Student: I have two sequences, numbered straight along each chain as shown. The target is a YdhG-like domain-containing protein from bacteria, and the binder is a nanobody, a single antibody domain.
Target sequence: MAERRKTCTVPTTTRAARFRPGKDEQAPKSSTIDDYIASFPEDVQVILKKVRKSIRKVLPKAEEKIKYGMPALMLDERHAVYFAAWKRHIGLYPIYRSDDPIEEALEPYRDAKDTIKFPLNAPIPYALIERIVAHVAKRR
Starting binder sequence: QVQLQESGGGLVQPGGSLRLSCAASGSTFSSNYFGWYRQPPGKQREWVATIFPSGGTIYADSVKGRFAISRDNAKNTVYLQMNDLKPEDTAVYYCNAWSDGAESWGQGTQVTVSS

Backbone model:
Amino acid sequence: MAERRKTCTVPTTTRAARFRPGKDEQAPKSSTIDDYIASFPEDVQVILKKVRKSIRKVLPKAEEKIKYGMPALMLDERHAVYFAAWKRHIGLYPIYRSDDPIEEALEPYRDAKDTIKFPLNAPIPYALIERIVAHVAKRR
Amino acid sequence: QVQLQESGGGLVQPGGSLRLSCAASGSTFSSNYFGWYRQPPGKQREWVATIFPSGGTIYADSVKGRFAISRDNAKNTVYLQMNDLKPEDTAVYYCNAWSDGAESWGQGTQVTVSS
Repeated sequence: MAERRKTCTVPTTTRAARFRPGKDEQAPKSSTIDDYIASFPEDVQVILKKVRKSIRKVLPKAEEKIKYGMPALMLDERHAVYFAAWKRHIGLYPIYRSDDPIEEALEPYRDAKDTIKFPLNAPIPYALIERIVAHVAKRR
Repeated sequence: QVQLQESGGGLVQPGGSLRLSCAASGSTFSSNYFGWYRQPPGKQREWVATIFPSGGTIYADSVKGRFAISRDNAKNTVYLQMNDLKPEDTAVYYCNAWSDGAESWGQGTQVTVSS
């Protein structure tokens, strides 16, 4: 089975995918957002792919990783937008309260603190997710 | 910044139980996310469980149904109840806290599951 193995200036390797081999970068199967999404029922997978896509639309260069057991799209070395699927909802974290007008739109989805909760039995407002991510990225 | 100290590790037989504690001090406990990680002998540190400020919990597949993470905001303490322990659960267990760009780790506590 042929694999693509290339580096620019040195002898190549064939493992070109998303995870390039570095000394300490041996990713387990469950360490990618693709693997996370694949672990859910198909209807939830469709929703999660759209949530990921909505976030990436705003953050096209963000590093994707799994942190704290959930998908993360990195804003910088220390800050990220996290999302996770629950039995009955999708959570988005951390979305701190602010005086920005977006807060009025967020009110139906607020949970206890810095959490936004979108029920799975209702349409997911992907355009609002884009607005949230833009707001979070700007306030950093 | 949160400072974390784990306790409650020890030697236990397969099928047994242990409860780990993670005492937190420093910044506001109730707004932090907390988690447990473990590092098995000769392996990389791996995620075990997360508890959200809301009280929501998520678990790695390998421990789901056997382990329970909880938090007591009045005592500034996070717990990991480990039931039906297996030799594969042998590891140094680390408590982790994070909030908006700040991340802290405890020193770890050893759990050994052996007959």
Where do they meet?

Tutor: On a patch of the target rich in aromatic side chains: Tyr68, Tyr82, Trp86, Tyr93 and Tyr96, with Met70, Gly69 and Pro94 among them. Charged residues lie around it, including Lys67, Arg78, Lys113 and Asp114. The structures are models, and every effect on binding described here is a computed score for the interface, not a laboratory result.

In the starting design, the binder's Tyr33 in CDR1 packs on the target's Tyr93. In CDR2, Phe52 packs on Met70, Trp86 and Tyr93, Ile58 on Gly69 and Trp86, and the Thr50 side chain hydrogen-bonds to the backbone of Tyr68. In CDR3, Trp98 packs on Tyr68, Met70 and Tyr82, Asp100 meets Tyr96, the backbone of Gly101 hydrogen-bonds to Arg78, and Glu103 hydrogen-bonds to Tyr68. Framework Trp47 covers Tyr68 and Gly69.

Student: Start in CDR3. What do glycine in place of Asp100 and threonine in place of Gly101 do together?

Tutor: Predicted binding is much weaker, so the starting design remains the running best. Asp100 had packed on the target's Tyr96 and bonded to it through its backbone, while Gly101's backbone reached Arg78. With both swaps, the model settles on no reliable placement. Glycine has no side chain to pack on Tyr96, which may contribute, but the pair doesn't show which swap matters more.

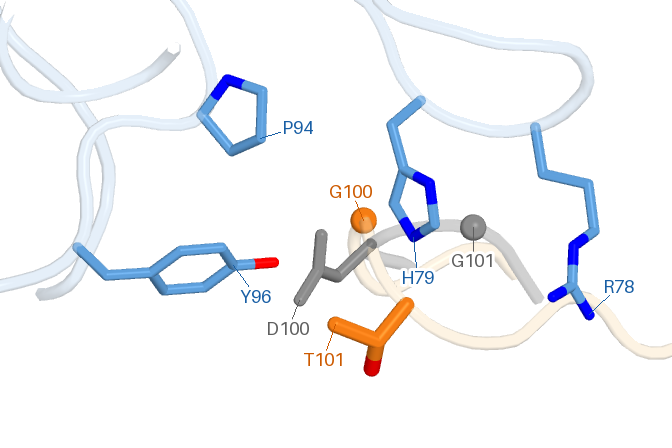
Glycine in place of Asp100 and threonine in place of Gly101 (old side chains gray, new ones orange), near the target's Arg78, His79, Pro94 and Tyr96 (blue). Throughout, dashed lines are the polar contacts of just the one model drawn; a bond that most other predictions lack is treated as absent in the text.

Student: Now CDR2: isoleucine in place of Phe52?

Tutor: This swap is computed to be favorable, and it becomes the running best. Phe52 packed on the target's Met70, Trp86 and Tyr93; Ile52 keeps Trp86 and Tyr93. The binder also shifts, so that Tyr33 gains Pro94, Tyr37 gains Tyr68, and Ile58 trades Gly69 for Met70. A smaller greasy side chain probably still suits this aromatic surface while letting its neighbors settle closer.

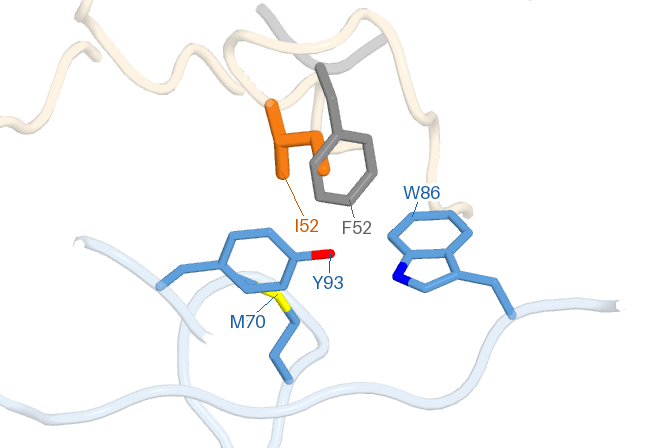
Isoleucine in place of Phe52, near the target's Met70, Trp86 and Tyr93.

Student: What about glutamate in place of Tyr33, in CDR1?

Tutor: It is computed to be strongly unfavorable, and the running best stands. Tyr33 packed on the target's Tyr93 and Pro94, and with Glu33 no dependable pose emerges. The likely reason is that a negative charge replaces an aromatic ring on a largely nonpolar surface.

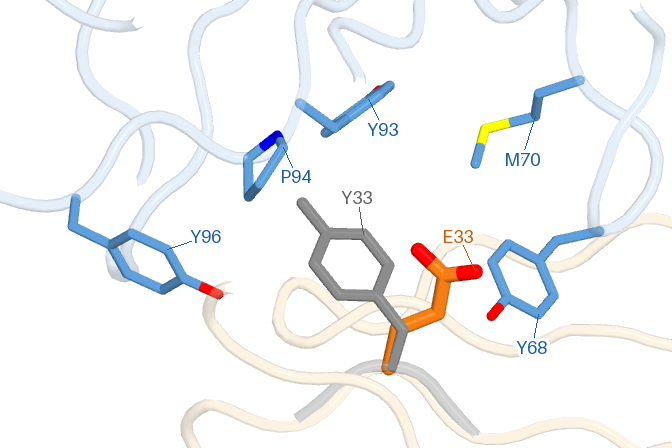
Glutamate in place of Tyr33, laid onto the earlier design's pose, near the target's Tyr68, Met70, Tyr93, Pro94 and Tyr96.

Student: And histidine in place of Tyr33, combined with tryptophan in place of Gly101?

Tutor: Much weaker predicted binding again, so nothing is carried forward. The modelled binder moves to a different place. His33 now hydrogen-bonds to the backbone of the target's Arg88 and packs on Arg88 and Pro119, while Trp101 packs on Phe40, Val44, Ala85, Trp86 and Lys87. Gly101 had only light contact with Arg78 and His79. Perhaps a side chain as large as tryptophan can't be housed in the original pose, though the two swaps can't be separated.

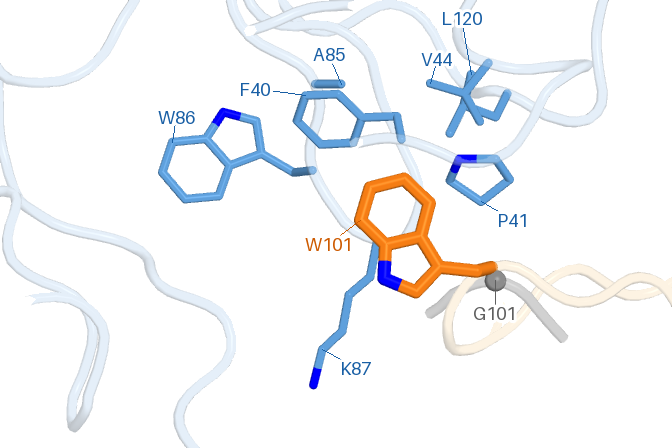
Tryptophan in place of Gly101, with the old binder laid onto the new pose, near the target's Phe40, Pro41, Val44, Ala85, Trp86, Lys87 and Leu120.

Student: Try the end of CDR2: methionine in place of Thr57?

Tutor: Predicted binding is essentially unchanged, and the running best is kept. Thr57 sat at the margin, just grazing the target's Trp86, and Met57 does the same. A small shift costs Tyr37 its packing on Tyr68. The likely lesson is that a side chain with so little contact has little influence.

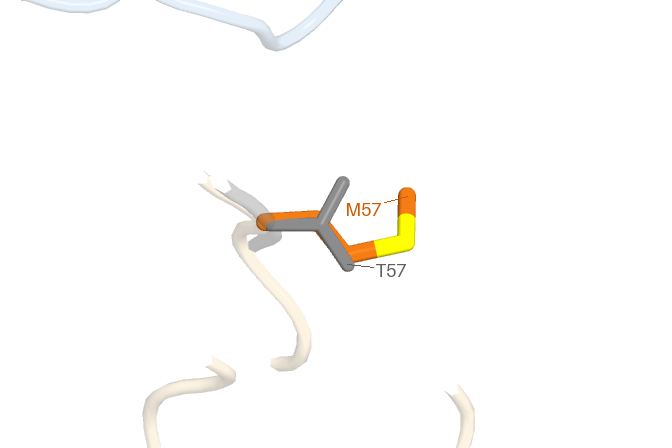
Methionine in place of Thr57, with the old binder laid onto the new pose and no target residue close enough to be drawn.

Student: Arginine in place of Tyr33, with glycine in place of Ser54?

Tutor: The pair is computed to be strongly unfavorable and is dropped. Tyr33's packing on the target's Tyr93 and Pro94 is no longer reliably modelled, nor is Ser54's light contact with Asp111 and Lys113. Arginine, like glutamate, puts a charge where a ring had packed, which may hurt, but Gly54 could share the blame.

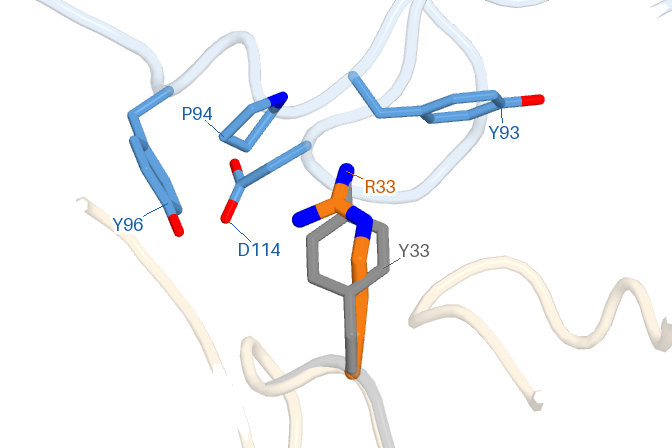
Arginine in place of Tyr33, laid onto the earlier design's pose, near the target's Tyr93, Pro94, Tyr96 and Asp114.

Student: Then asparagine in place of Ser54, alone?

Tutor: Predicted binding is weaker, though not drastically, so Ser54 stays. Locally the swap looks helpful: Asn54 hydrogen-bonds to the target's Asp111 and packs on it and Ala112, where serine made only light contact. Gly101's backbone also gains a bond to Arg78. But the pose shifts and Trp98 loses its packing on Tyr82. Perhaps a polar bond at the edge doesn't repay lost aromatic contact.

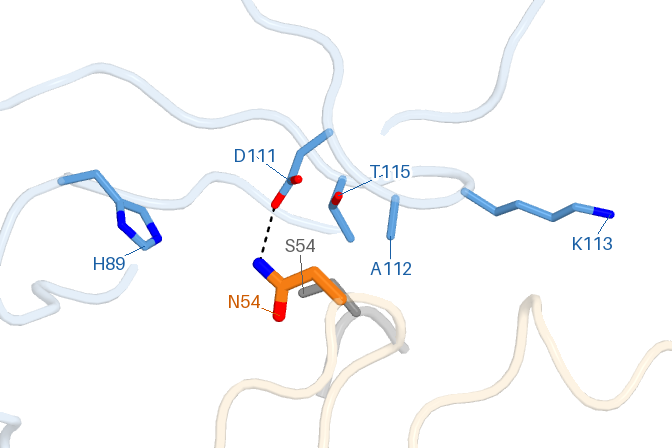
Asparagine in place of Ser54, near the target's His89, Asp111, Ala112, Lys113 and Thr115.

Student: Aspartate in place of Thr50, plus alanine in place of Thr57?

Tutor: This variant comes out with much weaker predicted binding, and the running best holds. Thr50's side chain hydrogen-bonds to the backbone of the target's Tyr68 and packs on that residue; with Asp50 and Ala57, no pose can be trusted. The charge that aspartate brings into this close contact is a plausible cause. Thr57 only grazed Trp86, but Ala57 isn't tested by itself.

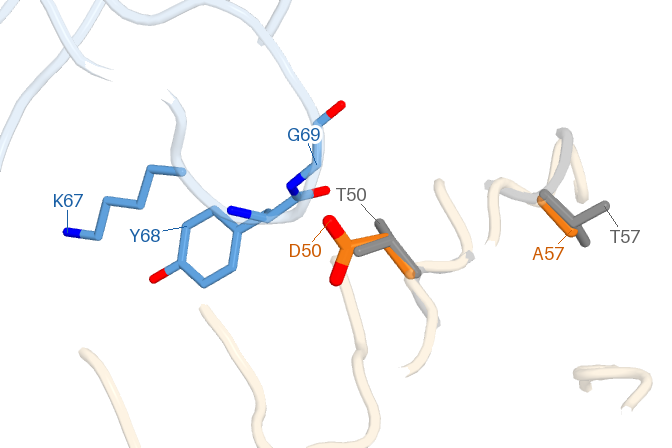
Aspartate in place of Thr50 and alanine in place of Thr57, laid onto the earlier design's pose, near the target's Lys67, Tyr68 and Gly69.

Student: Phenylalanine in place of Ile52, with phenylalanine in place of Gly56 as well?

Tutor: Computed to be strongly unfavorable, so both are left out. Ile52's packing on the target's Trp86 and Tyr93 loses its reliable pose, as does Gly56's light touch on Trp86. Here a comparison helps: Phe52 alone would simply restore the starting design, which had a settled pose and was not far behind. That points to the bulk of Phe56, where glycine had been, as the likelier problem.

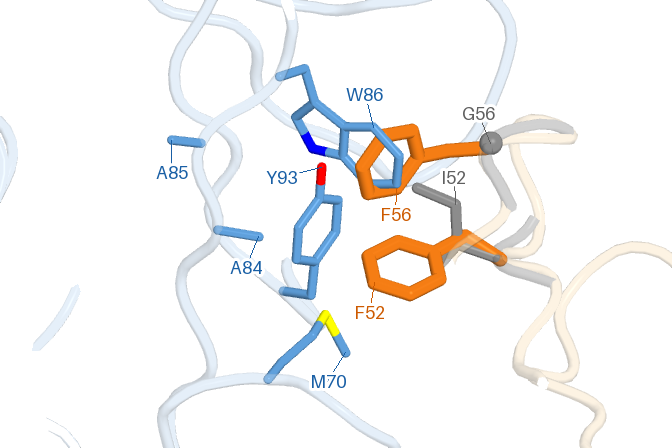
Phenylalanine in place of Ile52 and of Gly56, laid onto the earlier design's pose, near the target's Met70, Ala84, Ala85, Trp86 and Tyr93.

Student: Isoleucine in place of Tyr33, together with tyrosine in place of Ser99 in CDR3?

Tutor: Predicted binding is stronger, and this variant becomes the running best. Tyr33 had packed on the target's Tyr93 and Pro94; Ile33 packs on Tyr68 and Tyr82 instead. Ser99 had hydrogen-bonded to Tyr96, and Tyr99 now packs on it. After the shift, Ile52 also reaches Met70, and Asn96 hydrogen-bonds to and packs on Tyr68. More nonpolar and aromatic contact probably helps, but the credit belongs to the pair.

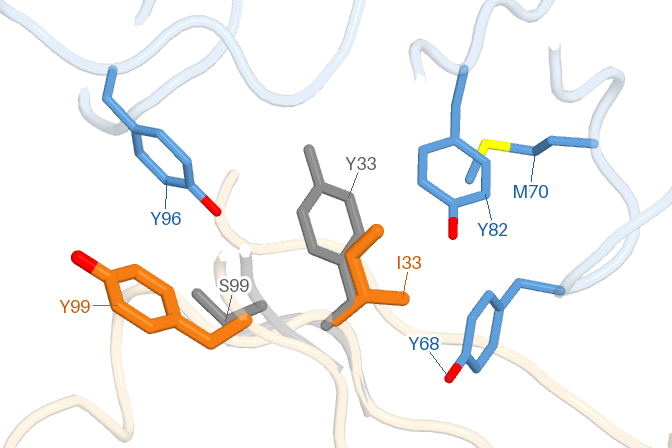
Isoleucine in place of Tyr33 and tyrosine in place of Ser99, with the old binder laid onto the new pose, near the target's Tyr68, Met70, Tyr82 and Tyr96.

Student: Valine in place of Thr50 and tyrosine in place of Trp98?

Tutor: Predicted binding is much weaker, and neither swap is kept. Val50 still packs on the target's Tyr68 but loses the side-chain hydrogen bond to its backbone. Tyr98 keeps Tyr68 and the bond to Arg78's backbone, yet gives up the packing Trp98 had on Tyr82 and Pro94. Asn96 also stops packing on Tyr68. Losing a polar bond and a larger aromatic surface together may explain the drop.

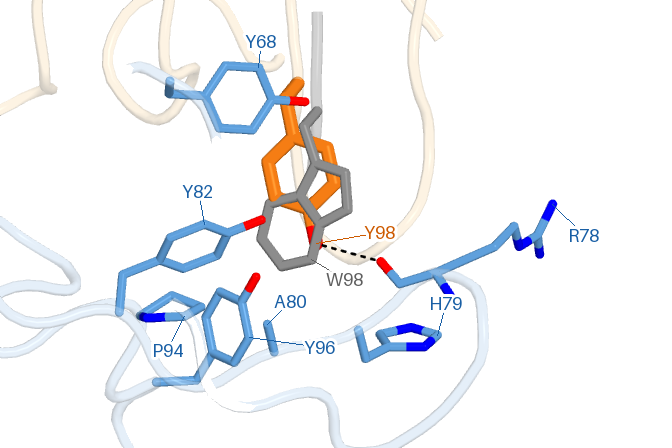
Tyrosine in place of Trp98, near the target's Tyr68, Arg78, His79, Ala80, Tyr82, Pro94 and Tyr96.

Student: Valine in place of Thr50 again, this time with glycine in place of Ser31?

Tutor: It is computed to be strongly unfavorable, so the running best is untouched. Ser31 in CDR1 had hydrogen-bonded to the target's Asp114, and Thr50 to the backbone of Tyr68. Neither Gly31 nor Val50 has a side chain able to make such a bond, which may be why no stable pose is found. Val50 has now appeared in two losing pairs, but never alone.

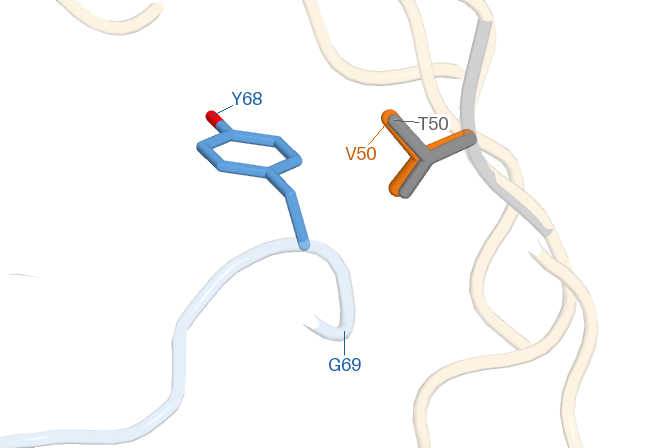
Valine in place of Thr50, laid onto the earlier design's pose, near the target's Tyr68 and Gly69.

Student: Isoleucine in place of Thr57 and phenylalanine in place of Tyr99?

Tutor: Together they are computed to be favorable, giving a new running best. The contacts hardly say why: Ile57 grazes the target's Trp86 just as threonine did, and Phe99 packs on Tyr96 just as tyrosine did, with a slight shift in pose. What can be said is that residue 99 doesn't need its hydroxyl to keep that packing. Neither swap can claim the gain.

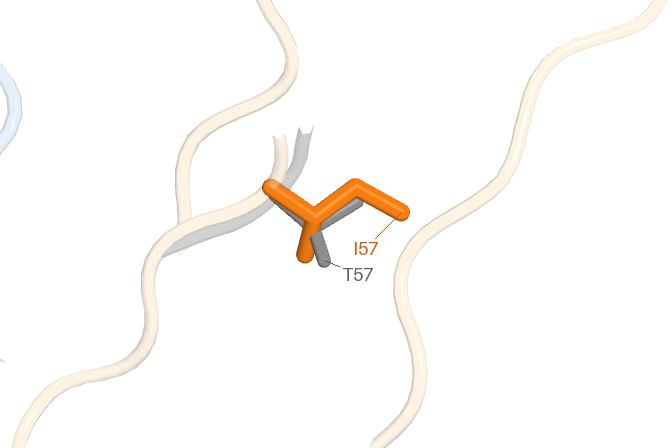
Isoleucine in place of Thr57, with the old binder laid onto the new pose and no target residue close enough to be drawn.

Student: Alanine in place of Ser54, with leucine in place of Gly101?

Tutor: Much weaker predicted binding, so both are discarded. Ala54 only brushes the target's Asp111, and Leu101 touches Arg78 and His79 as lightly as glycine did. Ser31 gains a hydrogen bond to Asp114 and Glu103 a salt bridge with Lys67, but Trp98 loses its bond to Arg78's backbone. That loss may matter, though it seems a thin explanation for so large a drop.

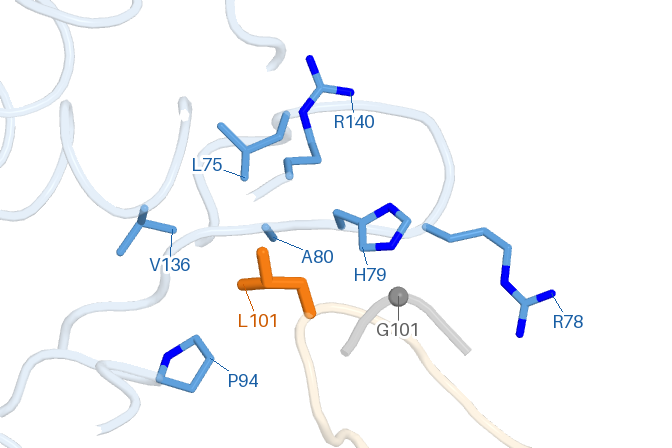
Leucine in place of Gly101, near the target's Leu75, Arg78, His79, Ala80, Pro94, Val136 and Arg140.

Student: Alanine in place of Phe99 and asparagine in place of Asp100?

Tutor: The pair is computed to be strongly unfavorable, and the running best remains. Ala99 barely reaches the target's Tyr96, where Phe99 had packed. Asn100 keeps its backbone bond to Tyr96 but loses the one to His79 and its packing on Tyr96. Trp98 also loses Pro94 and its bond to Arg78's backbone. Shrinking an aromatic side chain to alanine likely strips cover from Tyr96, but Asn100 may contribute.

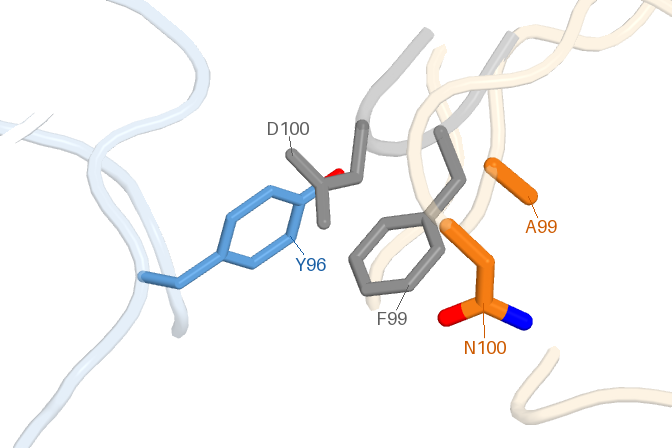
Alanine in place of Phe99 and asparagine in place of Asp100, with the old binder laid onto the new pose, near the target's Tyr96.

Student: Glutamate in place of Ser31 and leucine in place of Ile58?

Tutor: Predicted binding is much weaker, so neither is carried forward. On paper the contacts improve: Glu31 forms a salt bridge with the target's Lys113, and Leu58 keeps Met70 and Trp86 while adding Gly69. The only listed loss is Pro53's packing on Lys113. The contacts don't explain a drop of this size.

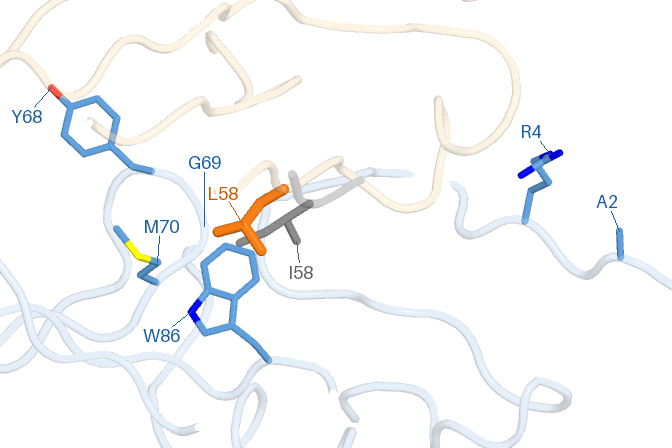
Leucine in place of Ile58, near the target's Ala2, Arg4, Tyr68, Gly69, Met70 and Trp86.

Student: Aspartate in place of Ser54, and valine in place of Phe99?

Tutor: Also computed to be strongly unfavorable, leaving the running best as it was. Asp54 gains a salt bridge with the target's Lys117 but sits near Asp111, which has the same charge. Val99 only skims Tyr96. Asp100 loses its packing there too, and Trp98 its bond to Arg78's backbone. Like charges and a lost aromatic ring are both plausible causes, and the pair leaves them tangled.

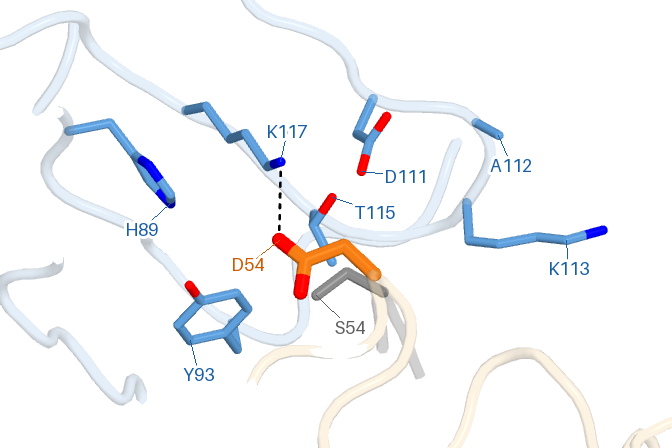
Aspartate in place of Ser54, near the target's His89, Tyr93, Asp111, Ala112, Lys113, Thr115 and Lys117.

Student: Methionine in place of Ser30, with leucine in place of Ile33?

Tutor: Predicted binding is much weaker, and both swaps are rejected. Leu33 still packs on the target's Tyr68 and Tyr82, as isoleucine did. Met30 finds no steady partner, where Ser30 had lightly touched Lys113, and Pro53 loses its packing on that lysine. These modest changes don't account for the size of the effect.

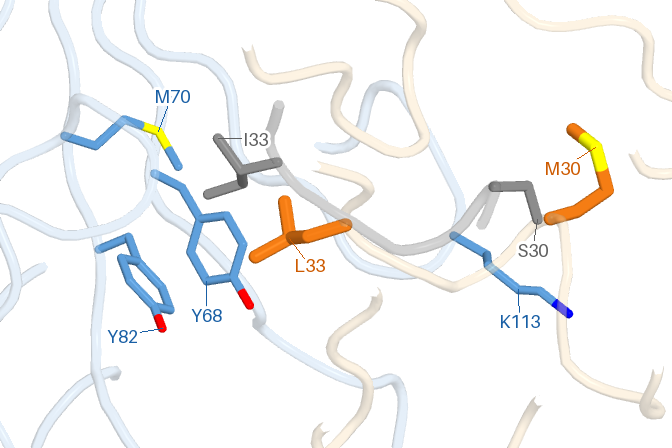
Leucine in place of Ile33 and methionine in place of Ser30, near the target's Tyr68, Met70, Tyr82 and Lys113.

Student: So which design finishes on top?

Tutor: The one with Ile33, Ile52, Ile57 and Phe99. Its predicted binding is far stronger than the starting design's, and its modelled interface is confident.
Final binder sequence: QVQLQESGGGLVQPGGSLRLSCAASGSTFSSNIFGWYRQPPGKQREWVATIIPSGGIIYADSVKGRFAISRDNAKNTVYLQMNDLKPEDTAVYYCNAWFDGAESWGQGTQVTVSS

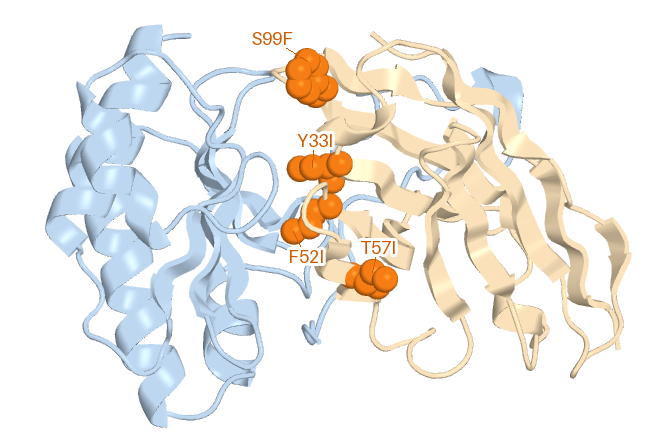
The whole final complex, target pale blue and binder pale orange, with the side chains that differ from the start as orange spheres.

Student: What, then, does this target want from a binder?

Tutor: The predictions favor nonpolar side chains over its aromatic patch. At 52, isoleucine is preferred to phenylalanine, the clearest lesson because that swap was made alone. At 33, isoleucine belongs to a winning pair; glutamate fails alone, and arginine and histidine fail in company, so a charge there is best avoided. Ile58 covers Met70 and Trp86, and its one replacement, leucine, lost alongside Glu31.

In CDR3, an aromatic residue at 99 suits Tyr96; alanine and valine both sit in losing pairs. Trp98 spans Tyr68, Tyr82 and Pro94 and is worth keeping, as is Asp100 beside Tyr96, though neither was tested alone. At 50, a small side chain that can hydrogen-bond to Tyr68's backbone without carrying a charge looks best: threonine does, while valine and aspartate appear only in losing pairs.

Be wary of bulk at Gly56 and of replacing Gly101, and leave Ser54 alone, since even asparagine's extra hydrogen bond came with weaker predicted binding. Position 57 looks tolerant, at least of methionine. Above all, don't judge a swap by the new contact it makes: several variants here gained a salt bridge or hydrogen bond at the rim and still scored worse overall.